Side-chain swaps in a minibinder against an Asp23/Gls24 protein

The target is a bacterial Asp23/Gls24 family envelope stress response protein: MNIGKTNKIGKIEFSLQAVADLAGITVSSVYGVVGLVAKKNFQNPLSQLLKKEDFTDGVSVKKVKEGYDVSLYVVLSKDVKIAEVVHEIQNQVSYILGKNFGVPFKVVNVYVQALK

The starting minibinder is: SEINDRLLALRDRIRRESGDGKPAELEIWGPDERRRIIFPLPGPPTPEQRAELEALFAEIAKQ

Predicted structure:
């Protein structure tokens, strides 16, 4: 699904892949984050970390009235304070996406698939 | 961290003691309702396991 892509000339256009790439890079820079995982592999104990080309599998974006809501599927280090890391993810990713794409993004849900 | 170790052990126990049903999603409320931490469960917890989960999430929420 292409987010922000419309039939209107002159509108800022971006794709889900562009959003997911930036989200994945940003979340990976947060201390305590091991990486993204695919949402469809949520219950698989052998879930593998996503590579950049597959980040769309671990990022959901929903158009809402104020802009876009984001859900992320992550693995965190088992040595971190979960709530602190997740709140940092939510703050950093929301800020970077909004700044880069010029419309509001908010990371609402962070699914913590595993602690490793 | 001890909290994280207890959470992992409890999720493993739930997996071993329950069938392969759809996971129950758990939320830990942040500063507002639009900031959620969600932990998937491998199956439905028993009442004892649910009480233990709630105690762990109460500790996590203080972080």
């Amino acid at each position: 699904m292409n987010i922000g892509k419309t039939n209107k000339i002159g509108k800022i256009e971006f794709s889900l892949q562009a959003v997911a790439d930036l989200a994945g890079i940003t979340v990976s820079s947060v201390y305590g984050v091991v990486g993204l995982v695919a949402k469809k592999n949520f219950q698989n104990p052998l879930s593998q970390l996503l590579k950049k080309e597959d980040f769309t599998d671990g990022v959901s974006v929903k158009k809402v009235k104020e802009g876009y809501d984001v859900s992320l599927y992550v693995v965190l280090s088992k040595d971190v304070k979960i709530a602190e890391v997740v709140h940092e993810i939510q703050n950093q990713v929301s800020y970077i996406l909004g700044k880069n794409f010029g419309v509001p993004f908010k990371v609402v849900n962070v699914y913590v698939q595993a602690l490793k | 961290s001890e909290i994280n170790d207890r959470l992992l052990a409890l999720r493993d126990r739930i997996r071993r003691e329950s069938g392969d049903g759809k996971p129950a999603e758990l939320e830990i409320w942040g500063p507002d309702e639009r900031r959620r931490i969600i932990f998937p469960l491998p199956g439905p917890p028993t009442p004892e396991q649910r009480a233990e989960l709630e105690a762990l999430f109460a500790e996590i929420a203080k972080q």

Every structure and every effect on binding here comes from prediction, so each is a reasoned guess rather than a measurement.

Q: Does L7E/G30V bring about stronger predicted binding than the starting design, our baseline?

A: No, predicted binding weakens sharply. In the binder's first helix, L7 grazes the target's I82 and L115, while E7 only brushes L115. A charge plausibly suits these greasy neighbours poorly. V30, like the glycine before it, hardly reaches target H87, and binder R11 loses its hydrogen bond to the backbone of target Q113.

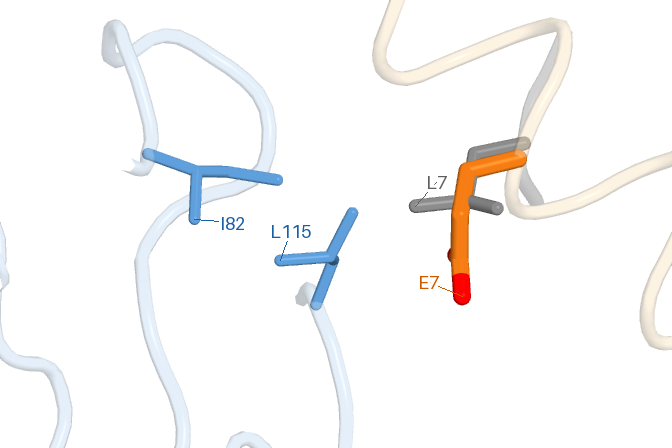
L7E beside target I82 and L115, with the old side chain gray, the new one orange and target residues blue. Throughout, dashed lines are the polar contacts of just the one model drawn; the text goes by what most predictions agree on, which may be fewer bonds.

Q: Does E25F/Q63L compromise binding relative to the baseline?

A: Yes, severely in the prediction, which cannot place the binder reliably. The binder's terminal Q63 normally rests against target K81 and A83 and hydrogen-bonds to the backbone of I82 and A83. A leucine side chain cannot make such bonds. Binder E25 only skims target Y111, but its swap may share the blame.

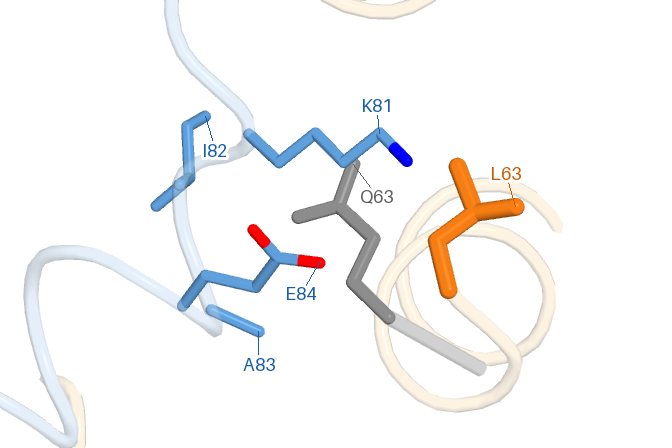
Q63L with target K81, I82, A83 and E84.

Q: Does N4H/G21A/F39K undermine what the baseline does well?

A: Yes, predicted binding falls steeply, and no dependable complex emerges. Binder N4 hydrogen-bonds to the backbone of target K78 and V80, while F39, on the binder's second strand, lies against target I82 and V112. Histidine may not fit the first role, and lysine brings charge to a nonpolar patch. Binder G21 has only a glancing contact with target Q43.

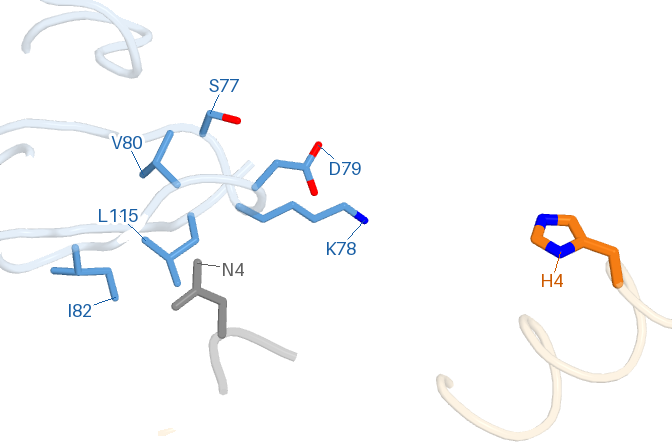
N4H, overlaid on the baseline pose, near target K78, V80, I82 and L115.

Q: Is predicted binding lower or higher after L8I/G30F/P42K?

A: Higher, and this candidate becomes the baseline. Binder I8 keeps leucine's contact with target L115 but leaves K78. F30 finds no stable partner, and K42, unlike the proline, just reaches target Q43. Elsewhere, binder W29 settles against target V107, and the backbones of E33 and R34 bond to target Q90. Binder R34 loses its salt bridge to target D69, and R35 its bond to N91. The gain may come from this reseating, but no single swap can claim it.

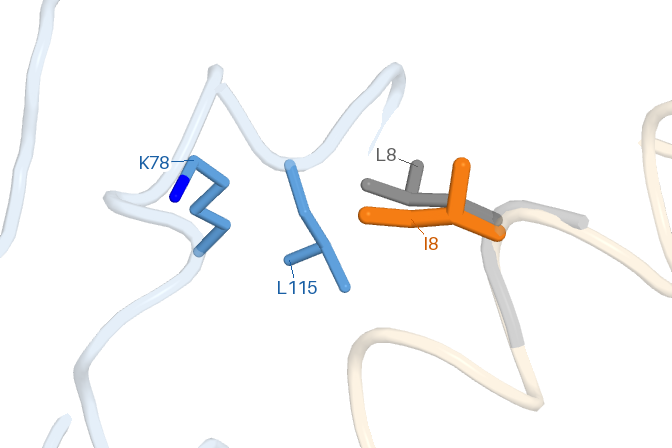
L8I with target K78 and L115.

Q: Could W29L/R34Y/L41F give the binder a tighter hold?

A: No, the modelled hold is far looser, and the binder shifts. Its smaller L29 leaves target V107 and merely grazes I9 and G10. Binder R34 lies along target K106 and V107 and pairs backbones with V108, whereas Y34 keeps no lasting contact. Binder F41 loses leucine's faint touch on target Q43. The start of the strand pairing seems to come undone.

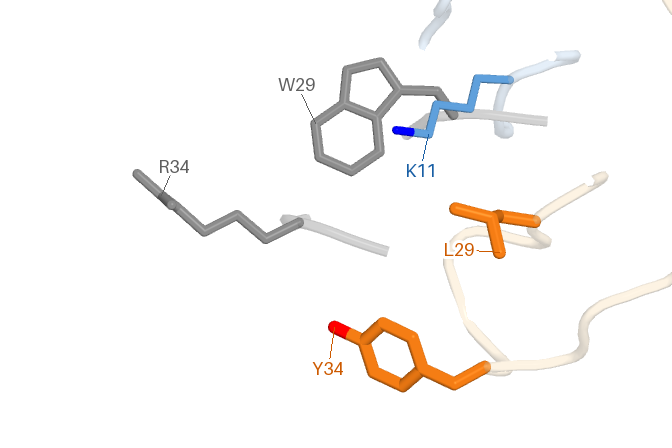
R34Y and W29L near target K11, with the old binder overlaid on the new pose.

Q: Does N4H/E25L bring about stronger binding than the baseline's?

A: No, predicted binding is much weaker, with no trustworthy placement. Binder E25 only brushes target Q43 and Y111, so suspicion falls on N4 again. Its small amide bonds to the target backbone while tucked against I82 and L115, a space that may not accept a ring. Still, N4H is never tested alone.

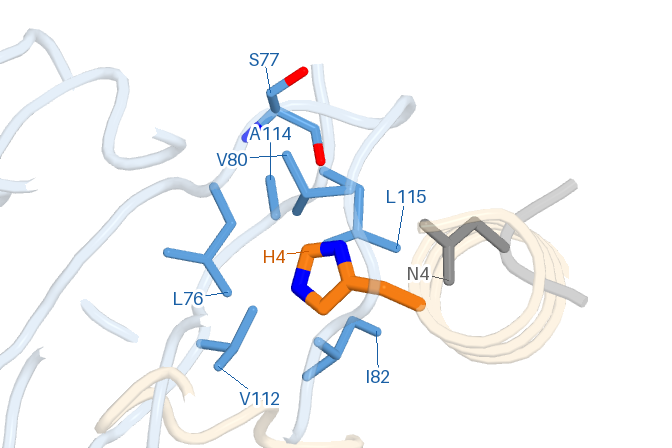
N4H, overlaid on the baseline pose, near target V80, I82 and L115.

Q: Does S1D/L41F compromise binding?

A: Yes, heavily in the model, which leaves the binder's position uncertain. Binder S1 skims target K78, D79 and V80, so an aspartate could be repelled by D79. Binder L41 scarcely meets target Q43. Such light contacts do not explain so large a loss.

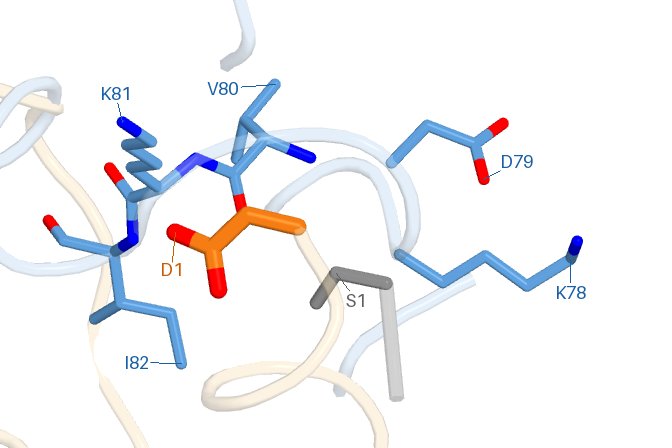
S1D, overlaid on the baseline pose, beside target K78, D79 and V80.

Q: Does L26I/R35N/L41F undermine the baseline's strengths?

A: Yes, predicted binding drops a long way, and no reliable arrangement appears. Binder R35 stretches across V86, H87 and Q90 on a target helix and hydrogen-bonds to Q90. Asparagine is shorter but can still form hydrogen bonds. Binder L26 has no regular target contact and L41 very little, so their swaps might act through the binder's own fold. Responsibility remains open.

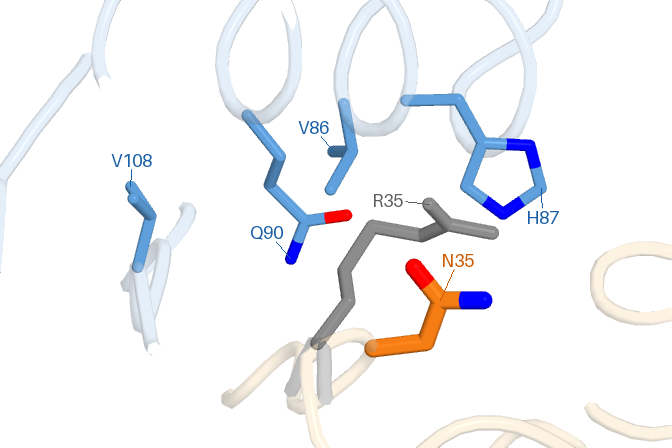
R35N with target V86, H87, Q90 and V108.

Q: Is predicted binding lower or higher after I37V/P40E/Q63L?

A: Much lower, with no convincing complex. Binder I37 fits against target I82, A83 and V86, and P40 against target F42, V112 and Q113. Valine offers less surface, glutamate puts charge beside nonpolar groups, and L63 again removes the amide suited to bonding with the target backbone. Any of these could matter.

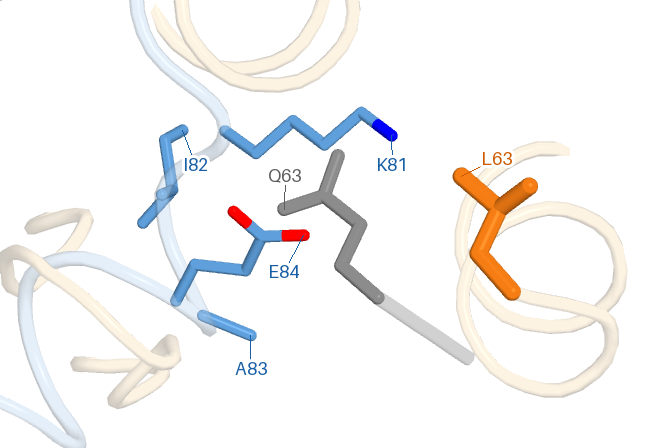
Q63L, overlaid on the baseline pose, with target K81, I82, A83 and E84.

Q: Could D12E/R35N give the binder a tighter hold?

A: Yes, the predicted hold is tighter, and both swaps join the baseline. Binder N35 keeps the hydrogen bond and packing with target Q90 while releasing V86 and H87. Binder F30 now rests on H87, perhaps using room the arginine vacates. Binder R34 regains its salt bridge to target D69, E33's backbone bond moves from target Q90 to K106, and the P23 and W29 contacts lapse. Binder position 12 has no sustained target contact with either residue, yet may contribute. The earlier loss with R35N therefore seems to depend on the swaps accompanying it.

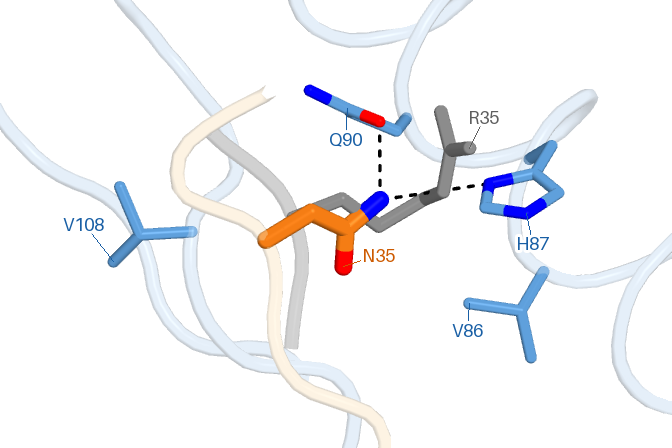
R35N with target V86, H87, Q90 and V108.

Q: Does R34Y/L41F/F57L bring about stronger binding than this baseline's?

A: No, computed binding weakens greatly, and the docking is uncertain. Binder R34 pairs its charge with target D69 and lies against K106, and tyrosine cannot supply that charge. Neither L41 nor F57, in the binder's second helix, consistently touches the target, so any harm there is probably indirect.

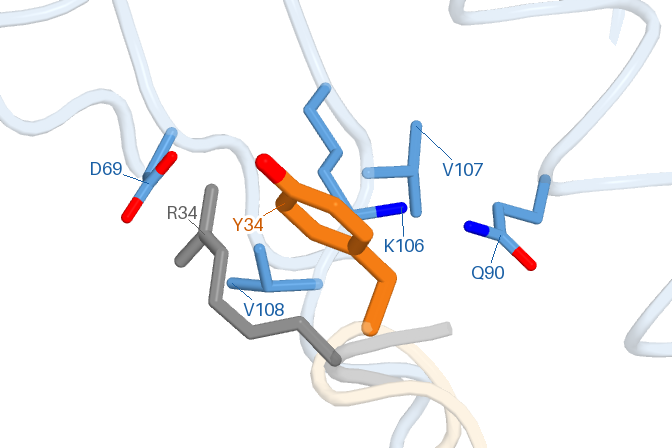
R34Y, overlaid on the baseline pose, near target D69, Q90 and K106.

Q: Does E33G/R34Y/L41F compromise binding?

A: Yes, drastically in the prediction, again without a dependable placement. Besides removing the arginine that pairs with target D69, this candidate alters binder E33, whose backbone bonds to target K106. Glycine retains those backbone atoms but may make the loop too flexible. L41F, away from any firm contact, recurs only in losing candidates.

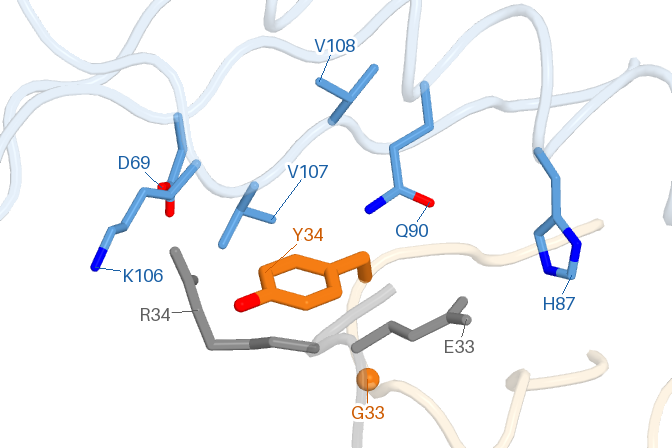
R34Y and E33G near target D69, Q90 and K106.

Q: Does L26I/R34Y undermine what the baseline does well?

A: Yes, modelled binding is far poorer. Binder position 26 stays clear of the target, while Y34 abandons target D69 and K106 and only grazes Q90. The binder's E33, N35 and R36 lose their bonds to target K106, Q90 and V108 respectively, although R36 picks up N109. Tyrosine may disturb this whole stretch, since it also accompanies a loss from a baseline lacking the salt bridge.

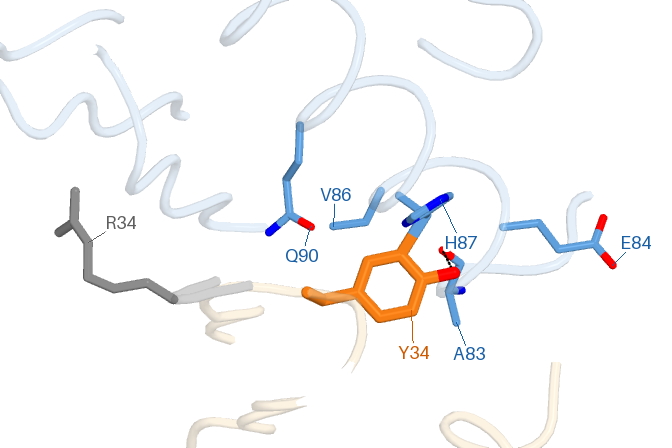
R34Y near target H87 and Q90, with the old binder overlaid on the new pose.

Q: Is predicted binding lower or higher after F30Y/E33D?

A: Far lower, though both swaps look conservative. Binder Y30 still lies on target H87, but the shorter D33 loses the backbone bond to target K106. Binder R34, N35 and R36 also lose their links to target D69, Q90 and V108, while R36 gains contact with N109. This region appears sensitive to small changes in shape.

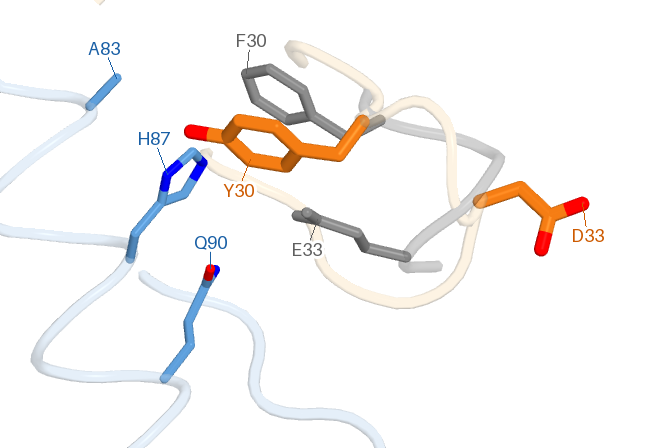
F30Y and E33D with target A83, H87 and Q90.

Q: Could R11F/F30L/L41Y give the binder a tighter hold?

A: No, the expected hold is much looser. Binder R11 hydrogen-bonds to the backbone of target V112 and Q113, which phenylalanine's ring cannot do. L30 only skims target H87 and Q90, and Y41 newly brushes target F42. Binder N35 and R36 find other hydrogen bonds, but the links from binder residues 33 to 35 to target K106, D69 and Q90 disappear.

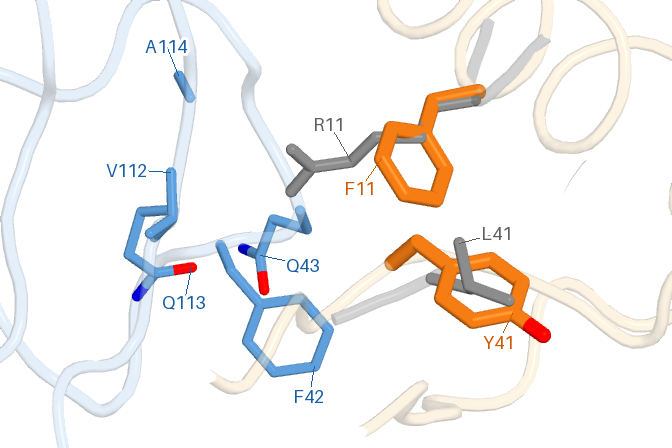
R11F and L41Y near target F42, V112 and Q113.

Q: Does L26I/F30Q/E33G bring about stronger binding than the baseline's?

A: No, predicted binding weakens substantially. Binder Q30 trades ring packing on target H87 for a hydrogen bond to Q90, possibly displacing binder N35, which turns to the backbone of target V108. G33 loses target K106, I26 stays out of contact, and R34 exchanges target D69 and K106 for V107. The new contacts apparently fail to repay the old.

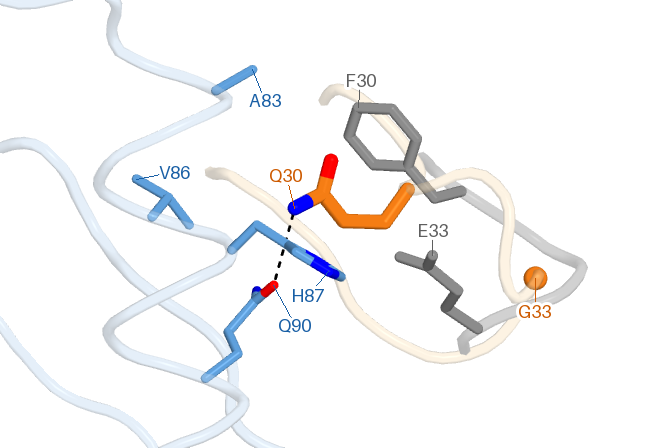
F30Q and E33G with target A83, V86, H87 and Q90.

The best design carries L8I/D12E/G30F/R35N/P42K, has a confidently modelled interface, and is predicted to bind far better than the start: SEINDRLIALRERIRRESGDGKPAELEIWFPDERNRIIFPLKGPPTPEQRAELEALFAEIAKQ

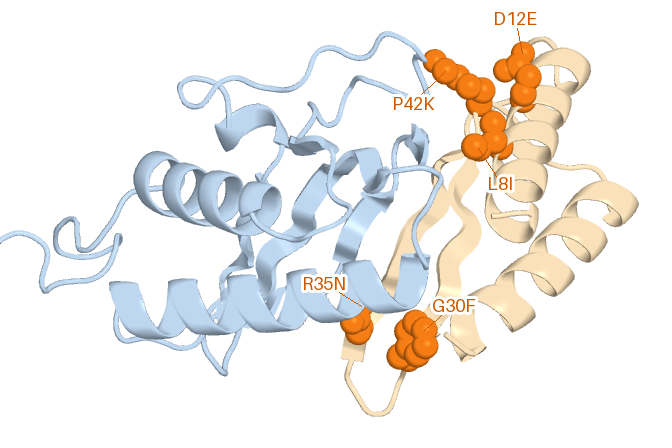
The final complex, with the target pale blue, the binder pale orange and side chains that differ from the start as orange spheres.

The predictions favor a binder strand that pairs through R36 and I38 with the backbone of target V108, V110 and V112. Around it they favor nonpolar binder residues: I37 against target A83 and V86, F39 against I82 and V112, I60 against I82, I8 against L115, and F30 against H87.

They also favor polar binder side chains that meet exposed target backbone: N4 at K78 and V80, R11 at V112 and Q113, and Q63 at I82 and A83. Binder K42 bonds to the backbone of target F42. Near the strand's start, the preferred set is binder E33 by target K106, R34 by D69 and a compact N35 at Q90.

The predictions argue against charge on the nonpolar contacts, replacing those backbone-bonding side chains, reshaping binder positions 33 and 34, and aromatics at 41. Because every candidate combines swaps, these preferences remain inferences.